Student: The target is glycine cleavage system H protein: MGVVRGCEVPEDLLYNIDNNVWIRKESDGTATVGLTSYACSLAGQIVSYTPKKVGKAVKKDKSCATVESGKWVGPAKTPVSGEVVATNDAVAAKPGLINEDPYGEGWLVKIKPDDWDGETGDLKTGGDALAAFEAKMDSDGFGGC

The starting antibody Fv is: VH: QVQLQESGPGLVAPSQSLSITCTVSGFSLTDYGVNWVRQPPGKGLEWLGMIMDNGVTRYNSALKSRLSISKDNSKSQVFLKMNSLHTDDTARYYCAREYKGGMDYWGQGTTVTVSS VL: DIVLTQSPASLSASVGETVTITCRASGNIDKFLAWYQQKQGKSPQLLVYYTSRLEDGVPSRFSGSGSGTQYSLKINSLQPDDFGSYYCQHSYDGITFGGGTKLEIK

A model of the two together, with the target as the first chain:
Amino acid sequence: MGVVRGCEVPEDLLYNIDNNVWIRKESDGTATVGLTSYACSLAGQIVSYTPKKVGKAVKKDKSCATVESGKWVGPAKTPVSGEVVATNDAVAAKPGLINEDPYGEGWLVKIKPDDWDGETGDLKTGGDALAAFEAKMDSDGFGGC
Amino acid sequence: QVQLQESGPGLVAPSQSLSITCTVSGFSLTDYGVNWVRQPPGKGLEWLGMIMDNGVTRYNSALKSRLSISKDNSKSQVFLKMNSLHTDDTARYYCAREYKGGMDYWGQGTTVTVSS
Amino acid sequence: DIVLTQSPASLSASVGETVTITCRASGNIDKFLAWYQQKQGKSPQLLVYYTSRLEDGVPSRFSGSGSGTQYSLKINSLQPDDFGSYYCQHSYDGITFGGGTKLEIK
């Protein structure tokens, strides 16, 4: 488990640093998308979760879900293009799971990727992701989780 | 009652730096972000940047190299600094509270004129 | 960067009329759009956020709608106090304002 300024950053995930999201390819060929702990720290306590519906096509770097806190509403932008194949009923019932377990139970959508190899080349992982998040936190003026 | 008030220099020479202070009341800077927006005379609104409740900053990409936003939570003050001023930086400068992607409370603005 | 194009640039209407102002985005902004009113010599005031959520204290004769790249502000039964300039603003990918629409009351 990587940590950058108190924010957990699992080293086995792929990250879009600028959009502050993670993606994991599953053994069945689908991919799971969620917010990073850093994204959750920026958003605050999440009270509403509105994913794109199952069957909807989403494009890389465009919204796959909307999340809302008491002061903020914004998109979670998918790292890859594809079709939404699952939404998270547990998060729909308790949106705060996104804050509590962003890398586990707090996932946002599962996508069937259109072109995994063609669209993941700009994503970061491992030590490169930790270094990139630290640089982003410096640029943002972020003190820590 | 939520209030924001800008205080700036009025007149500044080209190539110098601009510093404006936004003093807020009725809310805490640890709970809300603050945006900076300017409006040249007779023209529309231009977003400059923001500082979030946790201190994270974002900037208009066209102006990022010249801008710095900071705050002092204990004094309820947000600061805008802009370097290397040009005459087309002449505008009314506003601070405004961030709320769910919009700006729900605005200061009255302060006019800054950049002239020799 | 996403550009917001407002239309019309200006319009005149009579008290009691209904008007619609449009805001077109150069790319999908997924309803992350706000509307502001600015009266002559005054600061902007938030009318609507997240496309259709009315800010507290704003009369219900104002309403926002839209999705994707096309958004509208509707003002039913215009009042004399409604004249001024109107701006849209997105927060989907950075923050950008539209060019404005000037509403003049006949």

Tutor: Every structure and outcome here comes from computation, and no affinity has been measured.

Student: What happens with glutamate in place of H:Tyr99, in CDR-H3?

Tutor: Predicted affinity is much lower. H: and L: mark the antibody's heavy and light chains, each numbered sequentially, and unprefixed residues are the target's. Both side chains only graze Gly70 and Lys71, but neighboring H:Lys100 loses its packing against Trp72. The tyrosine may help shape the loop, so it stays.

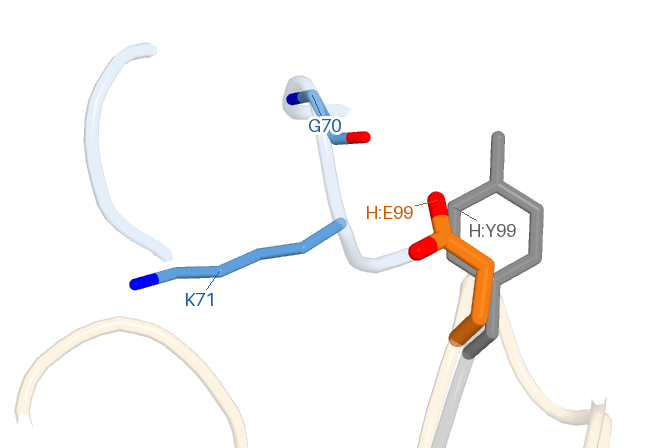
Glutamate in place of H:Tyr99 near Gly70 and Lys71, with the old side chain gray, the new one orange and the target blue. Each close-up shows one of several predicted models, with close polar atoms joined by dashes; the text follows the consensus of the predictions, so the two can differ.

Student: And glutamine in place of L:Tyr92, in CDR-L3?

Tutor: That variant ranks far below the baseline, our best design so far. The tyrosine lies against Ser63, Pro75 and Lys77, hydrogen-bonding to the Ser63 backbone and, through its own backbone, to Lys77. Glutamine yields no reliable binding pose. It can form hydrogen bonds, but presumably cannot replace the ring's broad surface.

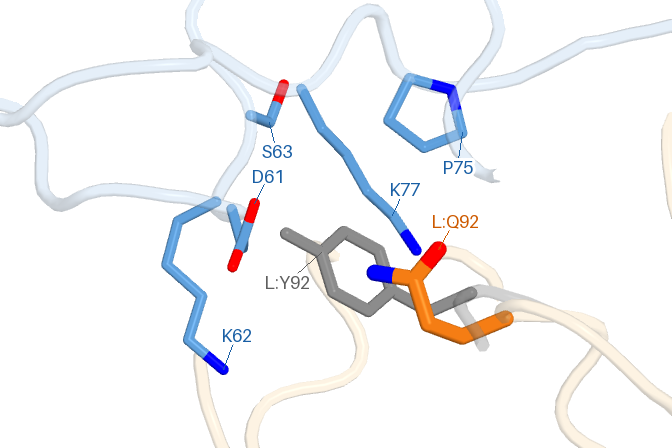
Glutamine in place of L:Tyr92, with target residues including Ser63, Pro75 and Lys77.

Student: What about tryptophan in place of L:Asp30, in CDR-L1?

Tutor: It scores far below the baseline. The aspartate makes a salt bridge with Lys52 and a hydrogen bond with Ser63. The variant's pose is uncertain, but a bulky, uncharged ring seems poorly suited to this polar spot.

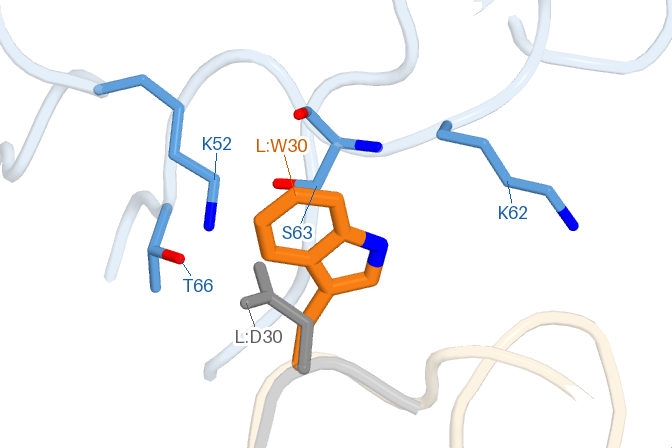
Tryptophan in place of L:Asp30, overlaid on the baseline's pose near Lys52 and Ser63.

Student: How does tryptophan fare in place of H:Gly33, in CDR-H1?

Tutor: Predicted affinity is higher, and this becomes the baseline. Glycine has no lasting contact with the target, whereas tryptophan packs against Lys71 and Trp72, probably filling unused space. L:Tyr50 also reaches Thr66. The design improves even though H:Met52 loosens from Leu42 and H:Thr57 loses one hydrogen bond to Asp140.

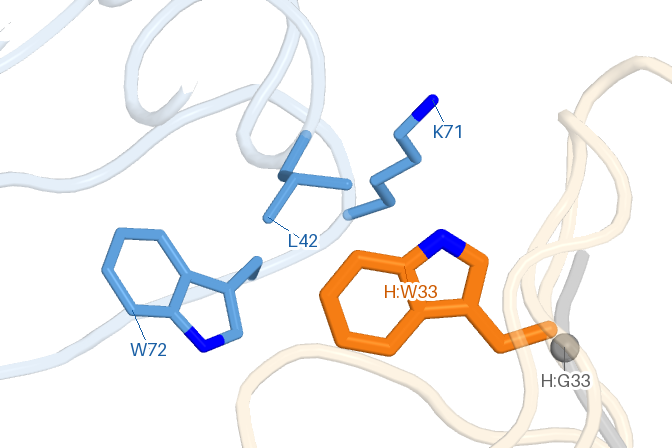
Tryptophan in place of H:Gly33, with Leu42, Lys71 and Trp72.

Student: Suppose we combine tyrosine in place of H:Met52, leucine in place of L:Phe32, aspartate in place of L:Ser52 and alanine in place of L:Glu55?

Tutor: The variant ranks higher, and all four carry forward. In CDR-H2, H:Tyr52 packs against Leu42, which methionine only brushes. In CDR-L1, L:Leu32 keeps phenylalanine's contacts with Val73, Gly74 and Pro75 but gives up Thr66. The two CDR-L2 positions make no steady target contact before or after, and L:Tyr92 loses its hydrogen bond to Lys77. Better hydrophobic contact at Leu42 is a plausible gain, but no mutation can be credited separately.

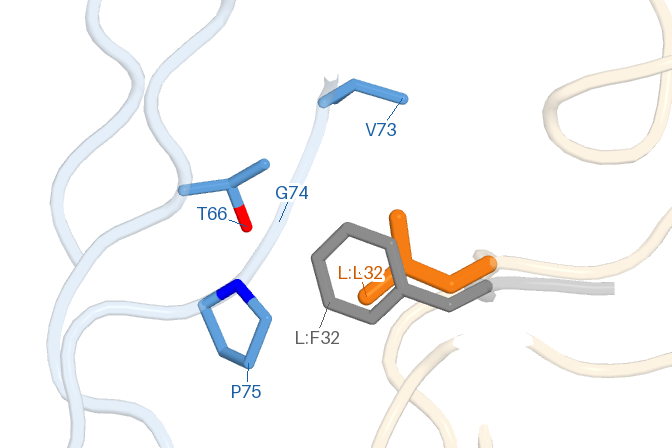
Leucine in place of L:Phe32, with Thr66, Val73, Gly74 and Pro75.

Student: What of threonine in place of H:Asp53, together with asparagine in place of L:Tyr92?

Tutor: Predicted affinity is far lower, so neither is kept. In the baseline, H:Asp53 of CDR-H2 forms a salt bridge with Lys71, which neutral threonine cannot do, and L:Tyr92 covers Ser63, Pro75 and Lys77 with a ring that asparagine lacks. No dependable pose emerges, and either loss could be responsible.

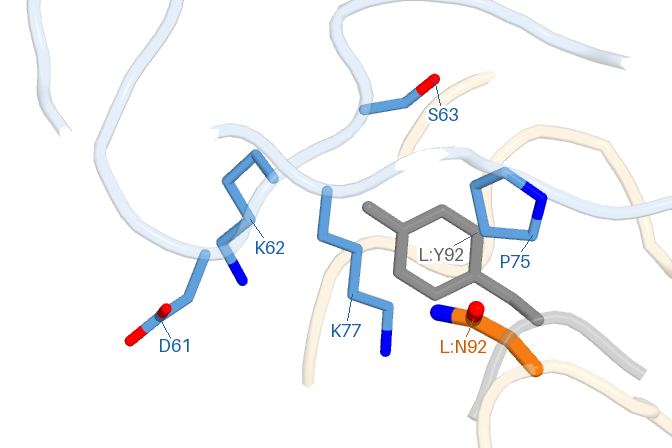
Asparagine in place of L:Tyr92, with target residues including Ser63, Pro75 and Lys77.

Student: And arginine in place of L:Tyr92?

Tutor: This ranks much lower too, again without a trustworthy pose. Arginine is large, but it is flexible and would bring positive charge near Lys77. Taken with glutamine and asparagine, it suggests that the Ser63 and Pro75 patch prefers a flat aromatic ring to a polar chain.

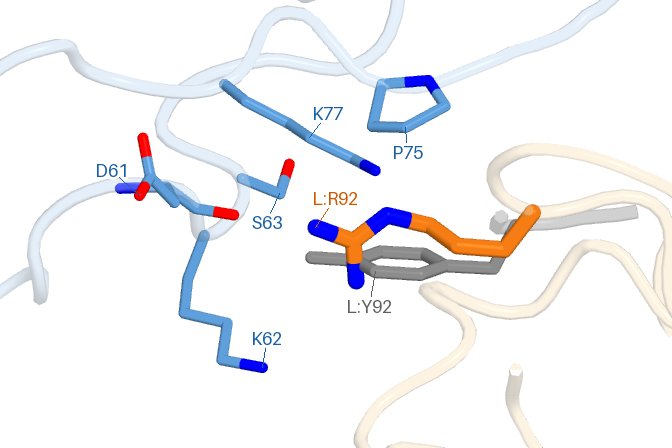
Arginine in place of L:Tyr92, overlaid on the baseline's pose near Ser63, Pro75 and Lys77.

Student: What does aspartate do in place of H:Glu98, in CDR-H3?

Tutor: It scores above the baseline and is adopted. The mutation keeps the negative charge and shortens the side chain by one carbon. Both residues have only marginal contact with Lys71, so the contacts do not explain the gain.

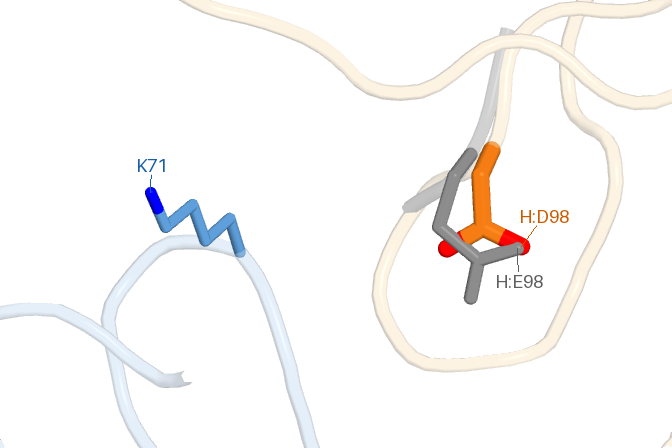
Aspartate in place of H:Glu98, near Lys71.

Student: How about aspartate in place of H:Asn54, with methionine in place of L:Leu32?

Tutor: The pair ranks far lower and is dropped. In CDR-H2, asparagine skims Ser41, Leu42 and Phe142, while aspartate presses against Phe142, a hydrophobic partner for a charged group. Methionine keeps Gly74 and Pro75 but loses Val73. Nearby L:Asp30 gains contact with Pro75 while losing its bonds to Lys52 and Ser63, and H:Lys100 stops packing against Lys71. Those losses may account for the drop, though we cannot assign them to one mutation.

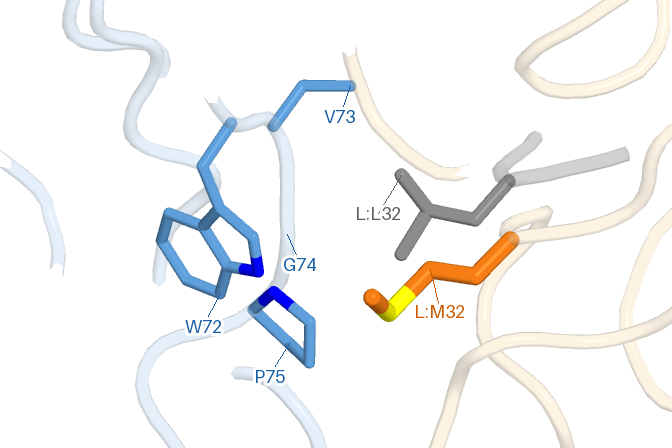
Methionine in place of L:Leu32, with Trp72, Val73, Gly74 and Pro75.

Student: What if we put glutamine in place of H:Tyr52, leucine in place of H:Thr57, glycine in place of H:Asp98 and asparagine in place of L:Arg53?

Tutor: Predicted affinity is much lower, and the baseline stands. The pose is unreliable, so we can only consider what is put at risk: H:Tyr52 packing against Leu42, the backbone hydrogen bond from H:Thr57 to Asp140, and the salt bridge from L:Arg53, in CDR-L2, to Glu68. H:Asp98 hardly meets Lys71, but glycine could loosen its loop. The effects cannot be separated.

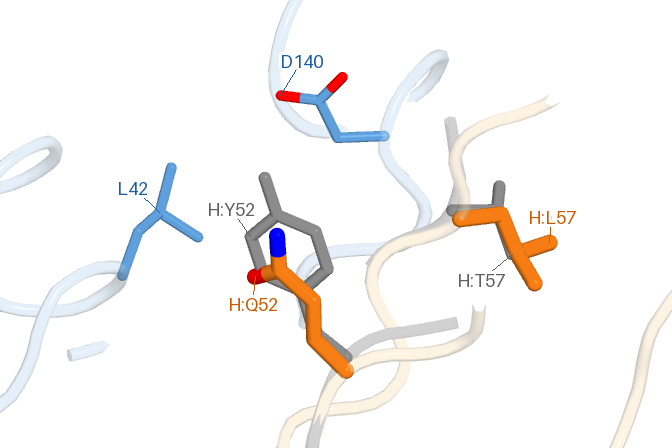
Leucine in place of H:Thr57 and glutamine in place of H:Tyr52, with Leu42 and Asp140.

Student: And tyrosine in place of L:Leu32?

Tutor: It scores well below the baseline, a large drop, so leucine stays. Tyrosine keeps the packing against Val73, Gly74 and Pro75, adds Thr66, and hydrogen-bonds to Thr66 and the Gly74 backbone. L:Tyr92 even regains its bond to Lys77. These contacts leave the result unexplained, and show that a richer set of interactions need not rank higher.

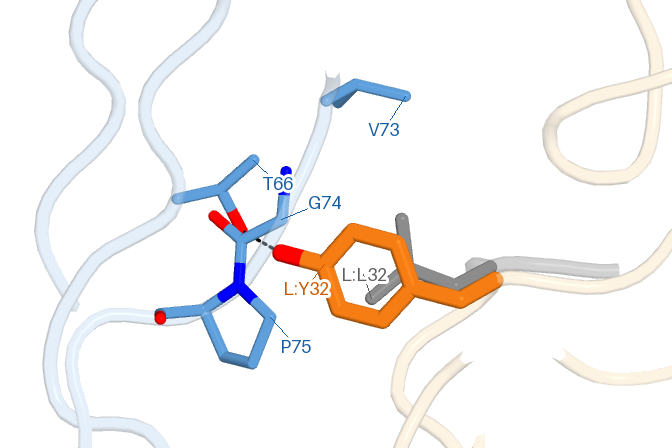
Tyrosine in place of L:Leu32, with Thr66, Val73, Gly74 and Pro75.

Student: What comes of lysine in place of H:Asn54, plus valine in place of L:Tyr50?

Tutor: This variant ranks higher and becomes the baseline. Where asparagine makes only glancing contacts, the longer lysine hydrogen-bonds to both the side chain and backbone of Ser41. In CDR-L2, valine gives up most of tyrosine's contact with Val73, and L:Leu32 slips off Pro75. The new bonds may outweigh the lost packing, but neither mutation is tested alone.

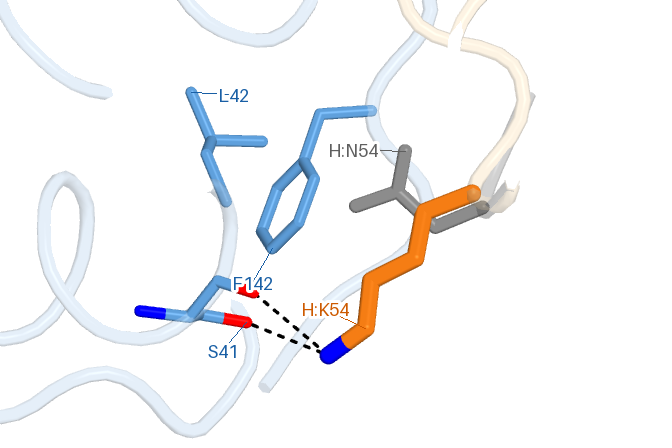
Lysine in place of H:Asn54, with Ser41, Leu42 and Phe142.

Student: What about isoleucine in place of H:Val56, in CDR-H2?

Tutor: Predicted affinity is far lower, so valine remains. Isoleucine keeps valine's contacts with Leu42, Asp140 and Phe142 and also reaches Tyr38, but H:Lys54 loses its hydrogen bond to the Ser41 side chain. The site may be snug enough that one extra carbon shifts the loop.

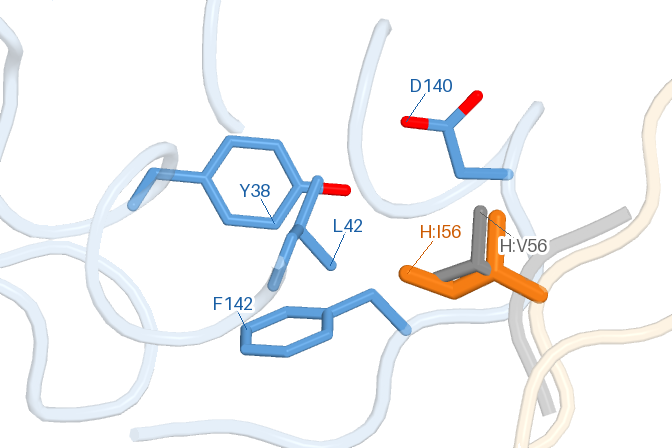
Isoleucine in place of H:Val56, with Tyr38, Leu42, Asp140 and Phe142.

Student: And glycine in place of H:Trp33, with phenylalanine in place of L:Leu32?

Tutor: Restoring these two starting residues scores far below the baseline. Phenylalanine adds Thr66 and Pro75 to leucine's contacts, but glycine forfeits the packing against Lys71 and Trp72. Although H:Tyr32 and H:Tyr99 now pack against Lys71, H:Tyr52 loses Leu42, H:Lys54 loses a bond to Ser41, and H:Lys100 loses Val73. Removing tryptophan probably contributes, given its earlier benefit alone, but phenylalanine may share the cost.

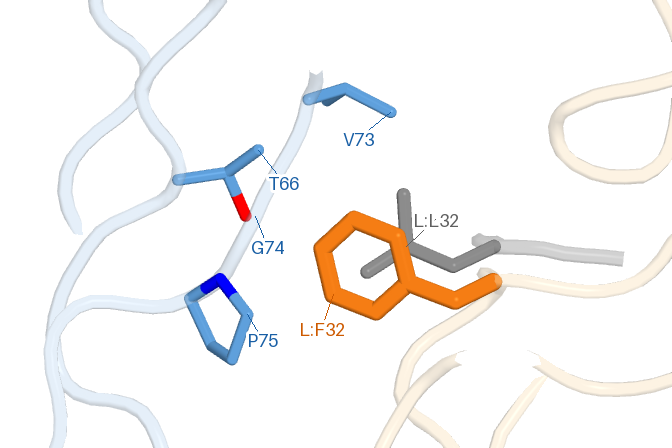
Phenylalanine in place of L:Leu32, with Thr66, Val73, Gly74 and Pro75.

Student: Which design is best overall?

Tutor: The baseline that gained H:Lys54 and L:Val50. It also carries H:Trp33, H:Tyr52, H:Asp98, L:Leu32, L:Asp52 and L:Ala55, and ranks far above the start, with a confidently predicted interface. Its sequence is: VH: QVQLQESGPGLVAPSQSLSITCTVSGFSLTDYWVNWVRQPPGKGLEWLGMIYDKGVTRYNSALKSRLSISKDNSKSQVFLKMNSLHTDDTARYYCARDYKGGMDYWGQGTTVTVSS VL: DIVLTQSPASLSASVGETVTITCRASGNIDKLLAWYQQKQGKSPQLLVYVTDRLADGVPSRFSGSGSGTQYSLKINSLQPDDFGSYYCQHSYDGITFGGGTKLEIK

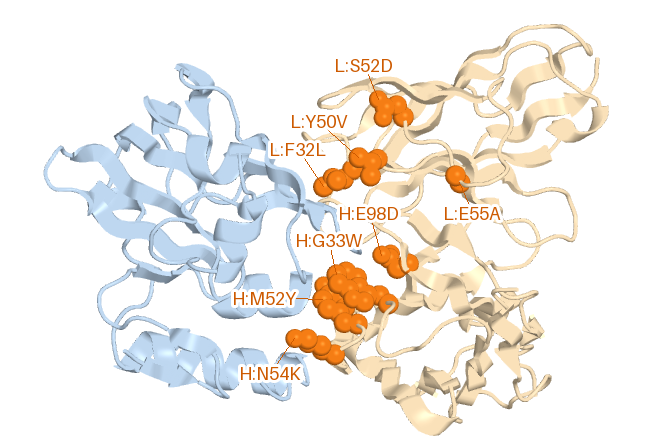
The final complex, with the target pale blue, the binder pale orange and side chains that differ from the start as orange spheres.

Student: So what does this target want from a binder?

Tutor: The predictions favor close packing along the stretch from Glu68 to Lys77. That means a large ring at H:33 against Lys71 and Trp72, H:Lys100 lying along Glu68 to Val73, and tyrosine at L:92 over Ser63, Pro75 and Lys77. Complementary charges surround this packing: L:Asp30, H:Asp53 and L:Asp93 meet Lys52, Lys71 and Lys77, while H:Lys100 and L:Arg53 meet Glu68.

At the second patch, they favor a compact valine at H:56 against Leu42 and Phe142, with H:Thr57 and H:Arg58 holding Asp140. H:Tyr52 at Leu42, H:Lys54 at Ser41 and L:Leu32 at Val73 also belong to the best design, though each arrives with other mutations. Aspartate is preferred to glutamate at H:98.

They argue against giving up the ring at L:92, glutamate at H:99, tryptophan at L:30, tyrosine at L:32 and isoleucine at H:56, even where the larger residue makes more contacts.